User: What chemical problem does this site pose for an antibody Fv? The target is S-adenosylmethionine tRNA ribosyltransferase from Bacteroidota.

Target sequence: MQHYEEIATTILSTATHRGAEKSTCPSEIARMLFPDNWRNHMQDVREVATDLHKKGSVVITQKGVPVDVEHMKGPVRIKISKIN

Starting design: VH: EVQLLESGGGLVQPGGSLRLSCAASGFTIDIILMSWVRQAPGKGLEWVSSIIVILGTTYYADSVKGRFTISRDNSKNTLYLQMNSLRAEDTAVYYCARPLPPPSPALGGSPVWGQGTTVTVSS VL: QAVLTQPASLSASPGASASLTCTLRSGISVGSNFIYWYQQKPGSPPQYLLRYYSDSSKQQGSGVPSRFSGSKDASANAGILLISGLQSEDEADYYCMISLRYETVFGGGTKLTVL

This is the structural model for those sequences.
Amino acid sequence: MQHYEEIATTILSTATHRGAEKSTCPSEIARMLFPDNWRNHMQDVREVATDLHKKGSVVITQKGVPVDVEHMKGPVRIKISKIN
Amino acid sequence: EVQLLESGGGLVQPGGSLRLSCAASGFTIDIILMSWVRQAPGKGLEWVSSIIVILGTTYYADSVKGRFTISRDNSKNTLYLQMNSLRAEDTAVYYCARPLPPPSPALGGSPVWGQGTTVTVSS
Amino acid sequence: QAVLTQPASLSASPGASASLTCTLRSGISVGSNFIYWYQQKPGSPPQYLLRYYSDSSKQQGSGVPSRFSGSKDASANAGILLISGLQSEDEADYYCMISLRYETVFGGGTKLTVL
Repeated sequence: MQHYEEIATTILSTATHRGAEKSTCPSEIARMLFPDNWRNHMQDVREVATDLHKKGSVVITQKGVPVDVEHMKGPVRIKISKIN
Repeated sequence: EVQLLESGGGLVQPGGSLRLSCAASGFTIDIILMSWVRQAPGKGLEWVSSIIVILGTTYYADSVKGRFTISRDNSKNTLYLQMNSLRAEDTAVYYCARPLPPPSPALGGSPVWGQGTTVTVSS
Repeated sequence: QAVLTQPASLSASPGASASLTCTLRSGISVGSNFIYWYQQKPGSPPQYLLRYYSDSSKQQGSGVPSRFSGSKDASANAGILLISGLQSEDEADYYCMISLRYETVFGGGTKLTVL
């Protein structure tokens, strides 16, 4: 995954800053790091978010409910995990 | 006050072992990336090992793979480098670092480096 | 071939500008990498200066004067650290760094002398 460290740090810091009850999204993260061509980085952001989800640090949701990350389609939200 | 403080360096014979410690204060080491970086006398910076702390995933330079082990103890807010089968070419100042800036000022804003601890491998 | 190549030394006069280059190995594009810059003075750890990806995606280190700036030269496949208005305290070693496949890769460093 290209730019894993930059993307993961941006996801985690943004989600942590928003707290457990609020969320971010892949396009917001991509625009923070790659404002000139953020659409080209959307897949990298989604892949890093999926890896963080599998490791338990974030929860990926659609319409407020956790998504099956193996079959996710369309817009998603990313929240910090409530686990200490 | 954000700080990293290394300890455990010293003089050791080839084939010996040392354990380096890195105590963090002013932040928790649950940030995504922590690293060990070394600098041999008169030489440049060389990446040694990293851990993605929240994931527990570890990475090593080829020159140390199989001999060095990076780890952490979150309850002590401390990073470790276990160095085995030491060689003369491992002689260096060893820095503990959070080498990438966090993207949010709320998380401390900057990379953090320790002062370094000196490891000398000599007969 | 080294991943990042920096000239070993550079000299410039006080008040002038110094342009420090960090050339990426063929096959690794400067355009697709965040370029990190560090300053190191004798007996001290490296100190973060800045990160540059593009003019709209860059970050100045806390307390780092604006006379330090980053850029890229795409035709040379290189990151550039520009130091304008050179002062004697700018005499130091300067390292570039990229994050590549979960490792932090450093250049060999440039010794800047201010004379």

Reply: The site is largely helical and mixes hydrophobic side chains with charged and polar ones. A binder has to cover the greasy parts while compensating any polar group it takes out of water.

All structures and binding effects here come from computation, not measurement. HC and LC mark the antibody's heavy and light chains, and numbering is sequential along each chain.

User: HC Ile52, in CDR-H2, rests against target Tyr4. What does HC p.Ile52Thr do?

Reply: Predicted binding is about the same, so the start remains the incumbent, the best design so far. Threonine only grazes target Glu5, and the hydrogen bonds from LC Ser99 and the LC Tyr102 backbone to that glutamate disappear. These contacts do not explain why the edit is tolerated.

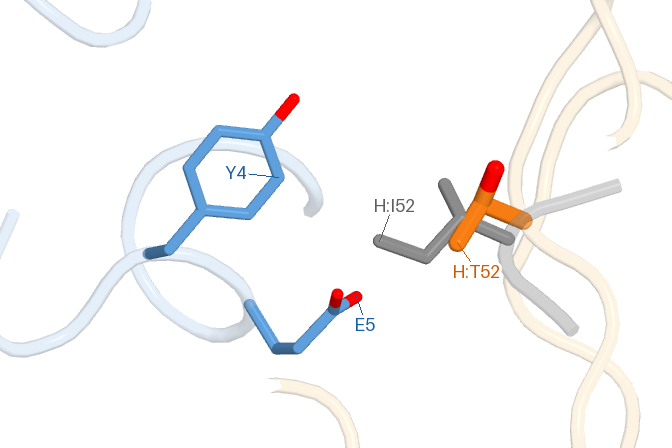
HC p.Ile52Thr beside target Tyr4 and Glu5, with the old side chain gray, the new one orange and target residues blue. Each close-up shows one of several predicted models, with close polar atoms joined by dashes; the text counts only contacts that most of the models share.

User: In CDR-L2, LC Ser54 and Ser56 both hydrogen-bond to target Asp36. What about LC p.Ser54Asn/p.Ser56Arg?

Reply: This variant is predicted to bind worse and is dropped. LC Asn54 keeps the hydrogen bond and LC Arg56 forms a salt bridge with target Asp36, but LC Tyr102 loses its hold on target Glu5. The charge pair may not repay the disturbance from larger side chains, though neither edit can be blamed alone.

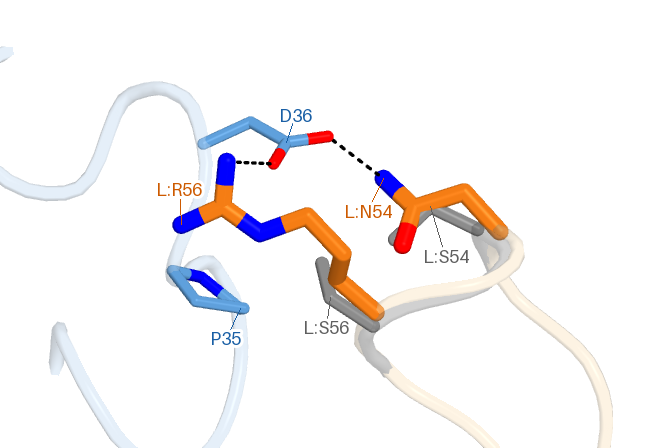
LC p.Ser54Asn/p.Ser56Arg with target Pro35 and Asp36.

User: LC Tyr53 lies against target Phe34. How does LC p.Tyr53His fare?

Reply: Expected affinity is essentially unchanged, and the incumbent stays. Histidine still meets target Phe34, suggesting that a smaller ring can serve. Elsewhere, LC Ser56 settles against target Asp36, and LC Ser99 replaces LC Tyr102 in packing against target Glu5.

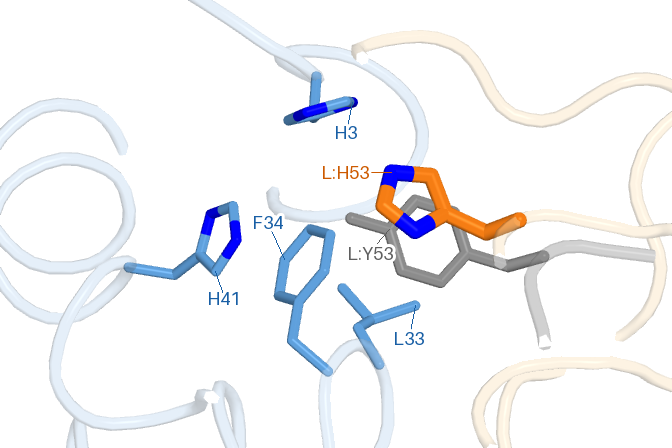
LC p.Tyr53His among target His3, Leu33, Phe34 and His41.

User: LC Ser57 hydrogen-bonds to the backbone of target Leu33 and touches Pro35, while LC Arg101 brushes target Glu5. What follows from LC p.Ser57Phe/p.Arg101Gly?

Reply: The pair is expected to reduce affinity greatly and is discarded. No reliable bound arrangement emerges. Phenylalanine cannot supply serine's hydroxyl, and glycine may loosen CDR-L3, but this variant does not separate those possibilities.

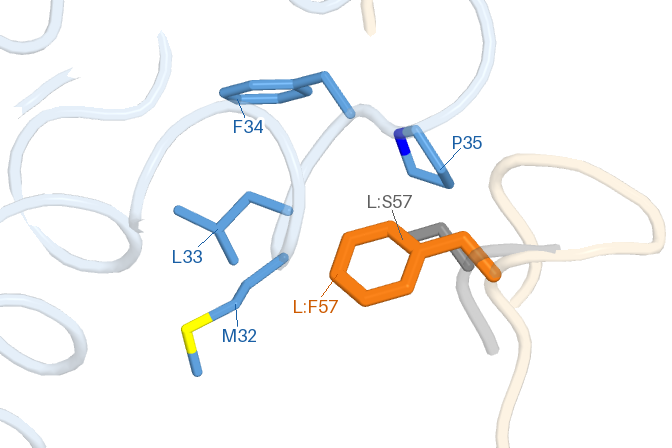
LC p.Ser57Phe near target Met32, Leu33, Phe34 and Pro35.

User: What about LC p.Ser56Leu, at one of the serines bonded to target Asp36?

Reply: It makes little difference to predicted binding and is not kept. Leucine lies against target Pro35 and Asp36, so nonpolar contact may make up for the missing hydrogen bond.

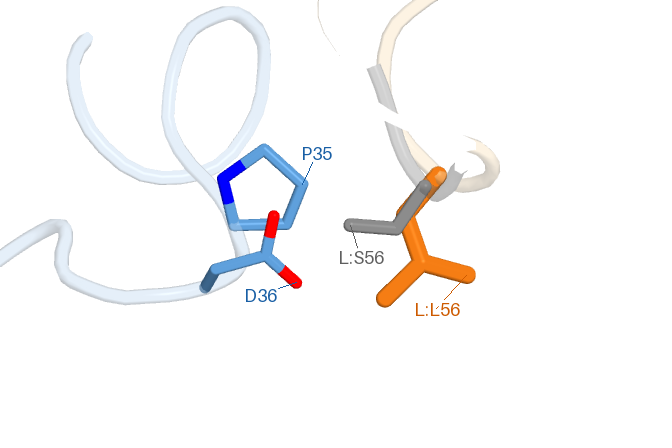
LC p.Ser56Leu beside target Pro35 and Asp36.

User: LC Tyr36, in CDR-L1, hydrogen-bonds to target Glu6. What happens with LC p.Tyr36Phe?

Reply: The variant is predicted to bind worse, so tyrosine stays. Its placement is too uncertain to give new contacts. Since the edit removes only the hydroxyl, the likely cost is leaving the target carboxylate without that donor.

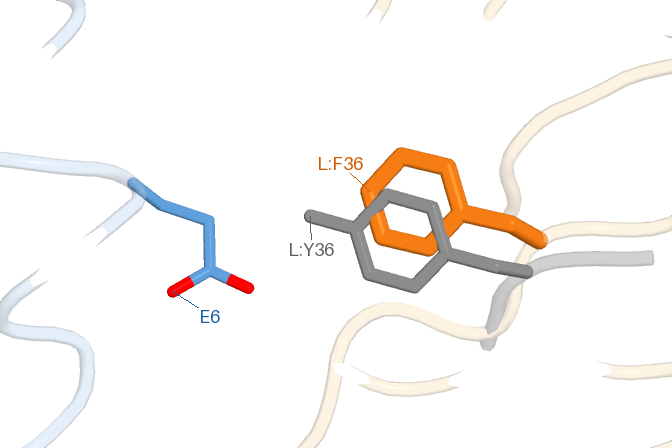
LC p.Tyr36Phe with target Glu6.

User: HC Leu55, in CDR-H2, contacts target Leu52 and Lys55. How does HC p.Leu55Val compare?

Reply: It is expected to enhance affinity, and this variant becomes the incumbent. Valine keeps the contact with target Lys55. Its shorter, less flexible side chain may fit against the helix more easily, although the contacts alone do not establish why.

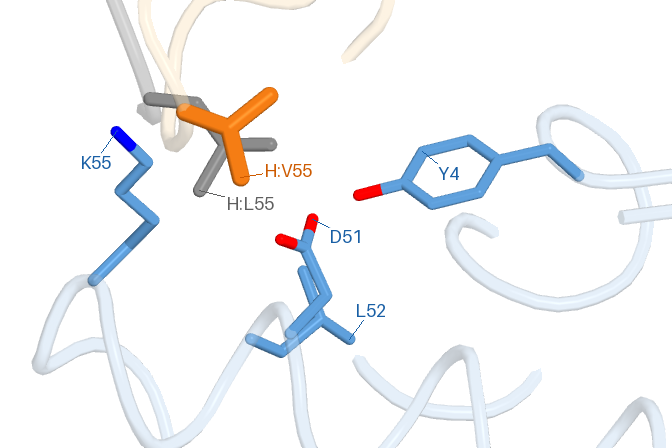
HC p.Leu55Val among target Tyr4, Asp51, Leu52 and Lys55.

User: On that background, what does LC p.Ser57Val do, where serine meets the target's Leu33 backbone and Pro35?

Reply: Predicted binding is far worse, and serine is retained. The complex cannot be modelled with confidence. Valine is only modestly larger, but it is branched and has no hydroxyl, so crowding, loss of the hydrogen bond or both could be responsible.

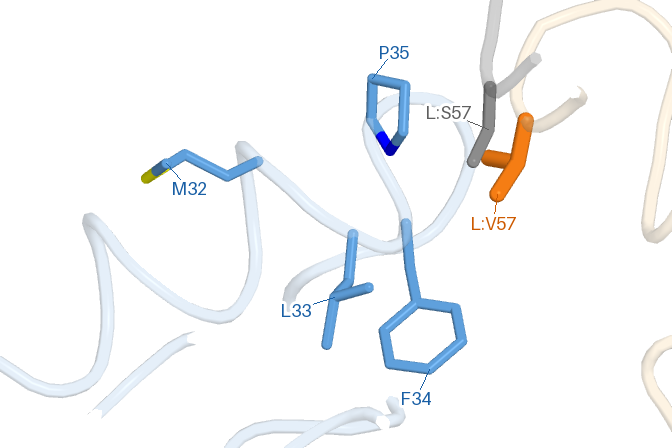
LC p.Ser57Val near target Met32, Leu33, Phe34 and Pro35.

User: The backbone of LC Ser32 bonds to target His3, and LC Phe34 sits among target His3, Glu6, Leu33 and Phe34. What about LC p.Ser32Asp/p.Phe34Asp?

Reply: Together they are expected to reduce affinity sharply, and neither is carried forward. There is no dependable structure to inspect. Added carboxylates may repel target Glu6, and removing the ring probably uncovers hydrophobic surface, but each edit's share is unknown.

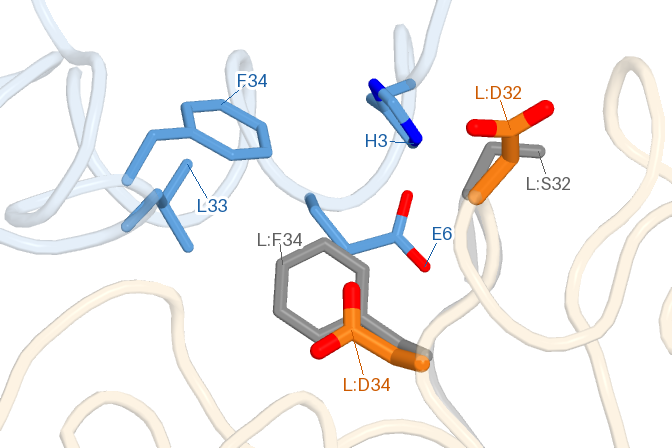
LC p.Ser32Asp/p.Phe34Asp laid onto the earlier design's pose, with target His3, Glu6, Leu33 and Phe34.

User: And LC p.Phe34Pro alone, replacing that same ring?

Reply: This is also predicted to bind far worse, leaving the incumbent in place. Again the docking is uncertain. Proline adds no charge, so loss of the broad aromatic contact is an explanation that fits both replacements. It may also distort CDR-L1.

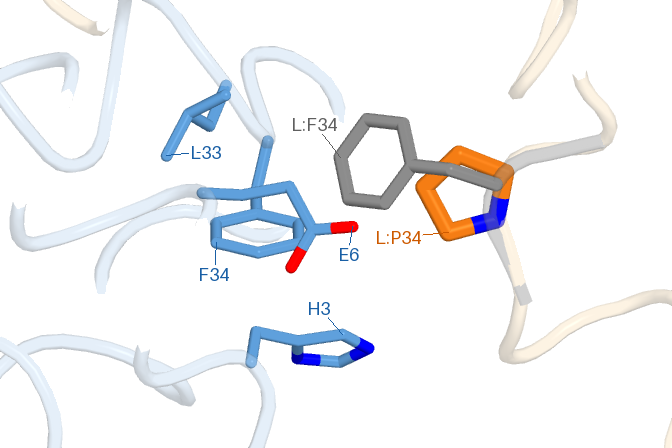
LC p.Phe34Pro laid onto the earlier design's pose, with target His3, Glu6, Leu33 and Phe34.

User: HC Pro99, in CDR-H3, has no consistent contact with the target. What does HC p.Pro99Leu do?

Reply: The variant is predicted to bind better and takes over as incumbent, keeping HC Val55. Leucine makes no lasting contact either, so any explanation is indirect. Replacing proline may let the loop settle differently or improve packing within the antibody.

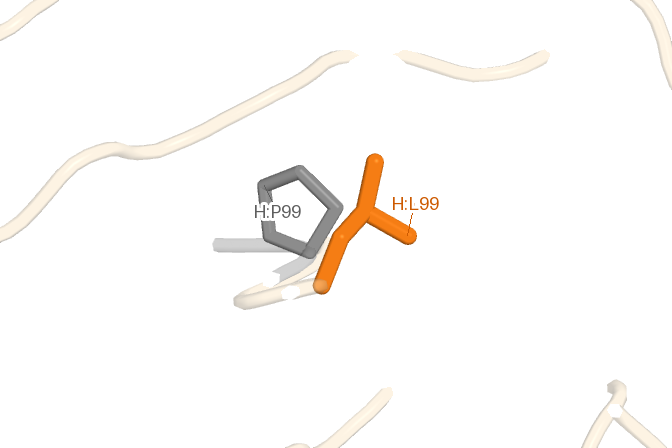
HC p.Pro99Leu, with no target residue close enough to be drawn.

User: HC Val55 now touches target Lys55 and Ser57. What is the effect of HC p.Val55Trp?

Reply: A large drop in affinity is expected, so valine stays. Tryptophan reaches target Leu52, Lys55 and Ser57 and hydrogen-bonds to the last, while HC Ile52 loses target Tyr4. With valine ahead of both leucine and tryptophan, bulk here seems to cost more than extra contacts return.

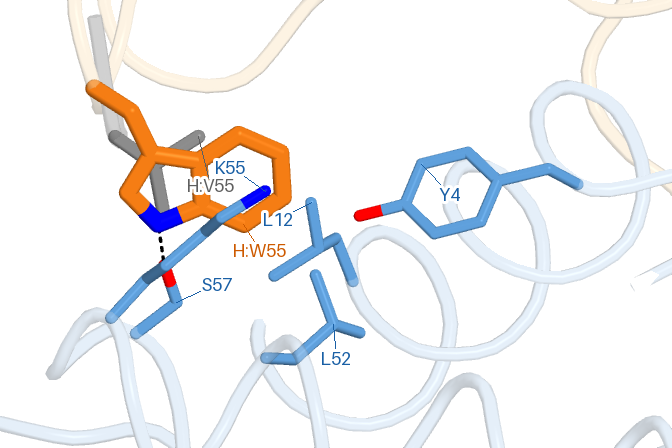
HC p.Val55Trp among target Tyr4, Leu12, Leu52, Lys55 and Ser57.

User: How about LC p.Ser57Arg, at the serine beside target Leu33 and Pro35?

Reply: It is predicted to bind much worse and is set aside. Arginine bonds to the target's Leu33 backbone and His3, forms a salt bridge with its Glu6 and leans on its Phe34. However, the antibody shifts: HC Ile52, Ile54 and Val55 trade target Tyr4, Leu12 and Lys55 for Leu12, Thr16 and Ile80, respectively. Making room for the long side chain apparently compromises the wider fit.

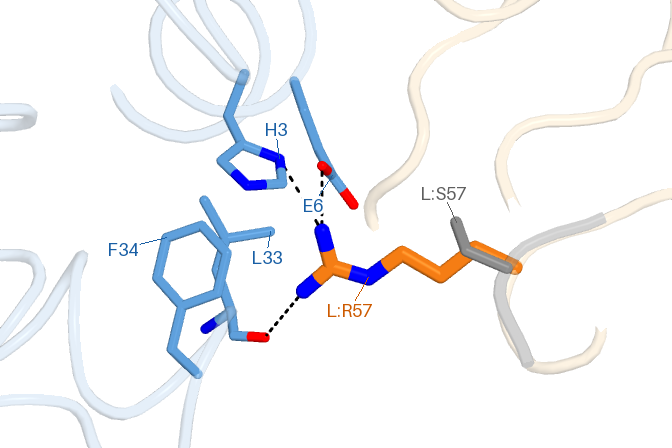
LC p.Ser57Arg with target His3, Glu6, Leu33 and Phe34, the old binder laid onto the new pose.

User: LC Ser56 bonds to target Asp36, and LC Ser99 now only skims target Glu5 and Glu6. What comes of LC p.Ser56Ile/p.Ser99Leu?

Reply: Predicted affinity holds about level, and the incumbent stands. LC Ile56 contacts target Pro35 and Asp36, and LC Leu99 meets target Glu6. HC Pro103 gains target Ser13, but HC Leu100, LC Tyr36 and LC Tyr102 lose packing against target Glu5, Glu6 and Tyr4, respectively. The gains and losses may cancel.

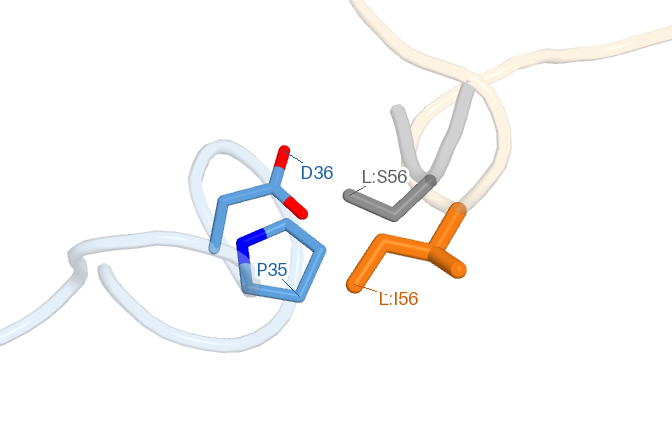
LC p.Ser56Ile beside target Pro35 and Asp36.

User: HC Ile31 rests on target Thr16, and LC Ser57 still meets target Leu33 and Pro35. What about HC p.Ile31Phe/LC p.Ser57Asp?

Reply: This combination is expected to reduce affinity severely and is not adopted. It yields no trustworthy bound structure. Aspartate would be a poor partner for a backbone carbonyl, which fits the other losses at LC position 57, but the new HC ring could contribute too.

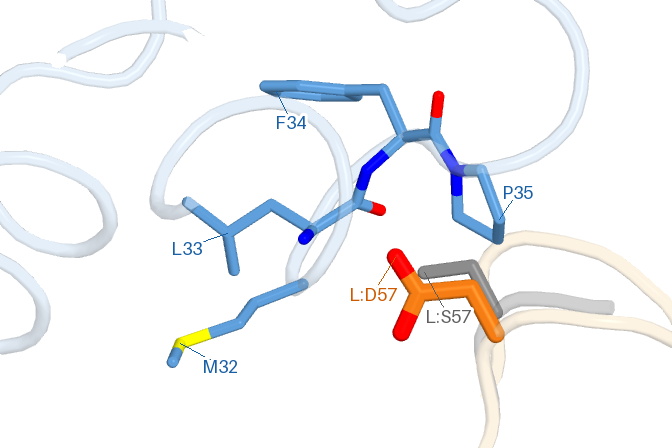
LC p.Ser57Asp laid onto the earlier design's pose, with target Met32, Leu33, Phe34 and Pro35.

User: HC Ile32 makes no regular target contact, and LC Ser99 lightly touches target Glu5 and Glu6. How does HC p.Ile32Val/LC p.Ser99Val do?

Reply: Better binding is predicted, and both edits enter the incumbent. HC Val32 just reaches target Thr9, and LC Val99 sits against target Glu5. Meanwhile HC Ile52, Val55 and Leu100 lose packing against target Tyr4, Ser57 and Glu5, respectively. The LC valine may suit the glutamate's aliphatic stem, but neither edit can take the credit alone.

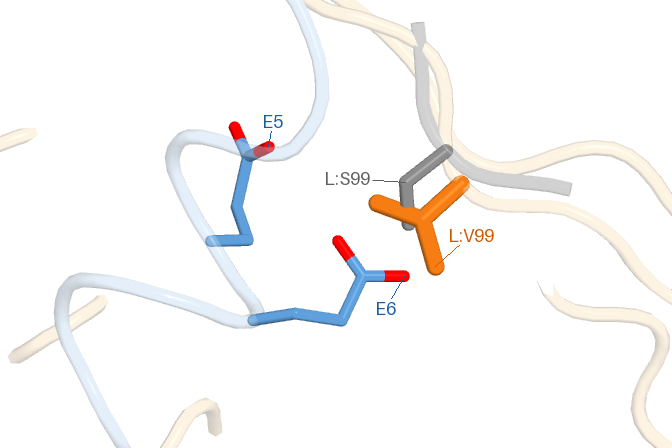
LC p.Ser99Val with target Glu5 and Glu6.

User: HC Leu33 grazes target Glu5 and Thr9, and HC Leu100 grazes that threonine too. What about HC p.Leu33Ile/p.Leu100Phe?

Reply: The pair is predicted to bind worse and is left out. Both new side chains press against target Glu5. Some packing appears elsewhere, including HC Pro103 with target Met32, but HC Tyr59 loses its hydrogen bond to target Glu5, and HC Ile31 and Leu107 lose target Leu12 and Ser13, respectively. Enclosing a carboxylate while removing a donor may explain the cost.

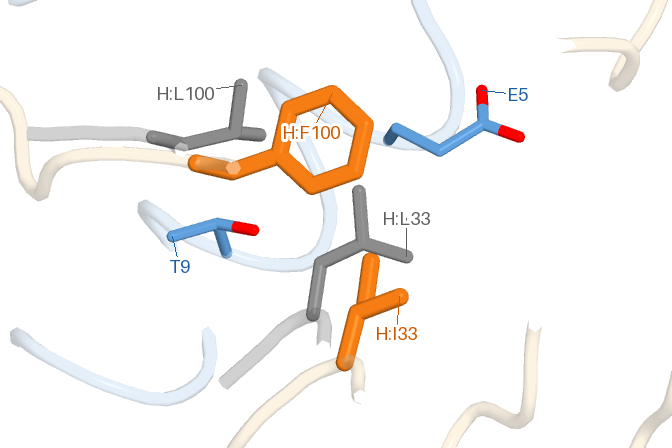
HC p.Leu33Ile/p.Leu100Phe with target Glu5 and Thr9.

User: Which design ranks highest overall, and what does this target want from a binder?

Reply: The best variant carries HC p.Ile32Val/p.Leu55Val/p.Pro99Leu and LC p.Ser99Val. It is predicted to bind far better than the start, with a confidently modelled interface.

Final design: VH: EVQLLESGGGLVQPGGSLRLSCAASGFTIDIVLMSWVRQAPGKGLEWVSSIIVIVGTTYYADSVKGRFTISRDNSKNTLYLQMNSLRAEDTAVYYCARLLPPPSPALGGSPVWGQGTTVTVSS VL: QAVLTQPASLSASPGASASLTCTLRSGISVGSNFIYWYQQKPGSPPQYLLRYYSDSSKQQGSGVPSRFSGSKDASANAGILLISGLQSEDEADYYCMIVLRYETVFGGGTKLTVL

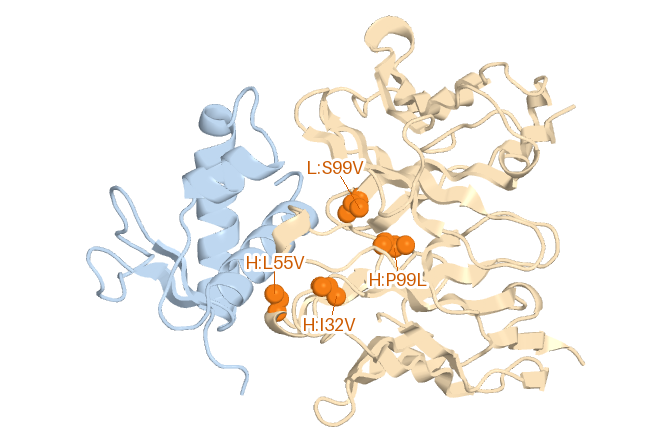
The whole final complex, with the target pale blue, the binder pale orange and side chains that differ from the start as orange spheres.

On the light chain, the predictions favor an aromatic ring at LC Phe34 against target His3, Glu6, Leu33 and Phe34, the LC Tyr36 hydroxyl for target Glu6, and a small donor at LC Ser57 for the target Leu33 backbone. There is more freedom at LC 53, which accepts histidine, and LC 56, which accepts leucine.

On the heavy chain, the favored design covers target Leu12, Ser13 and their neighbors with aliphatic HC Ile31, Ile54 and Leu107, though no variant isolates their contributions. The predictions prefer compact valine at HC 55, leucine over proline at HC 99, and valines at HC 32 and LC 99 as a pair.

They disfavor replacing LC Ser57, Phe34 or Tyr36, adding bulk at HC 55 and, less certainly, crowding target Glu5 at the expense of its bond to HC Tyr59. Here they favor preserving the overall fit above gaining a local salt bridge or hydrogen bond from a larger side chain.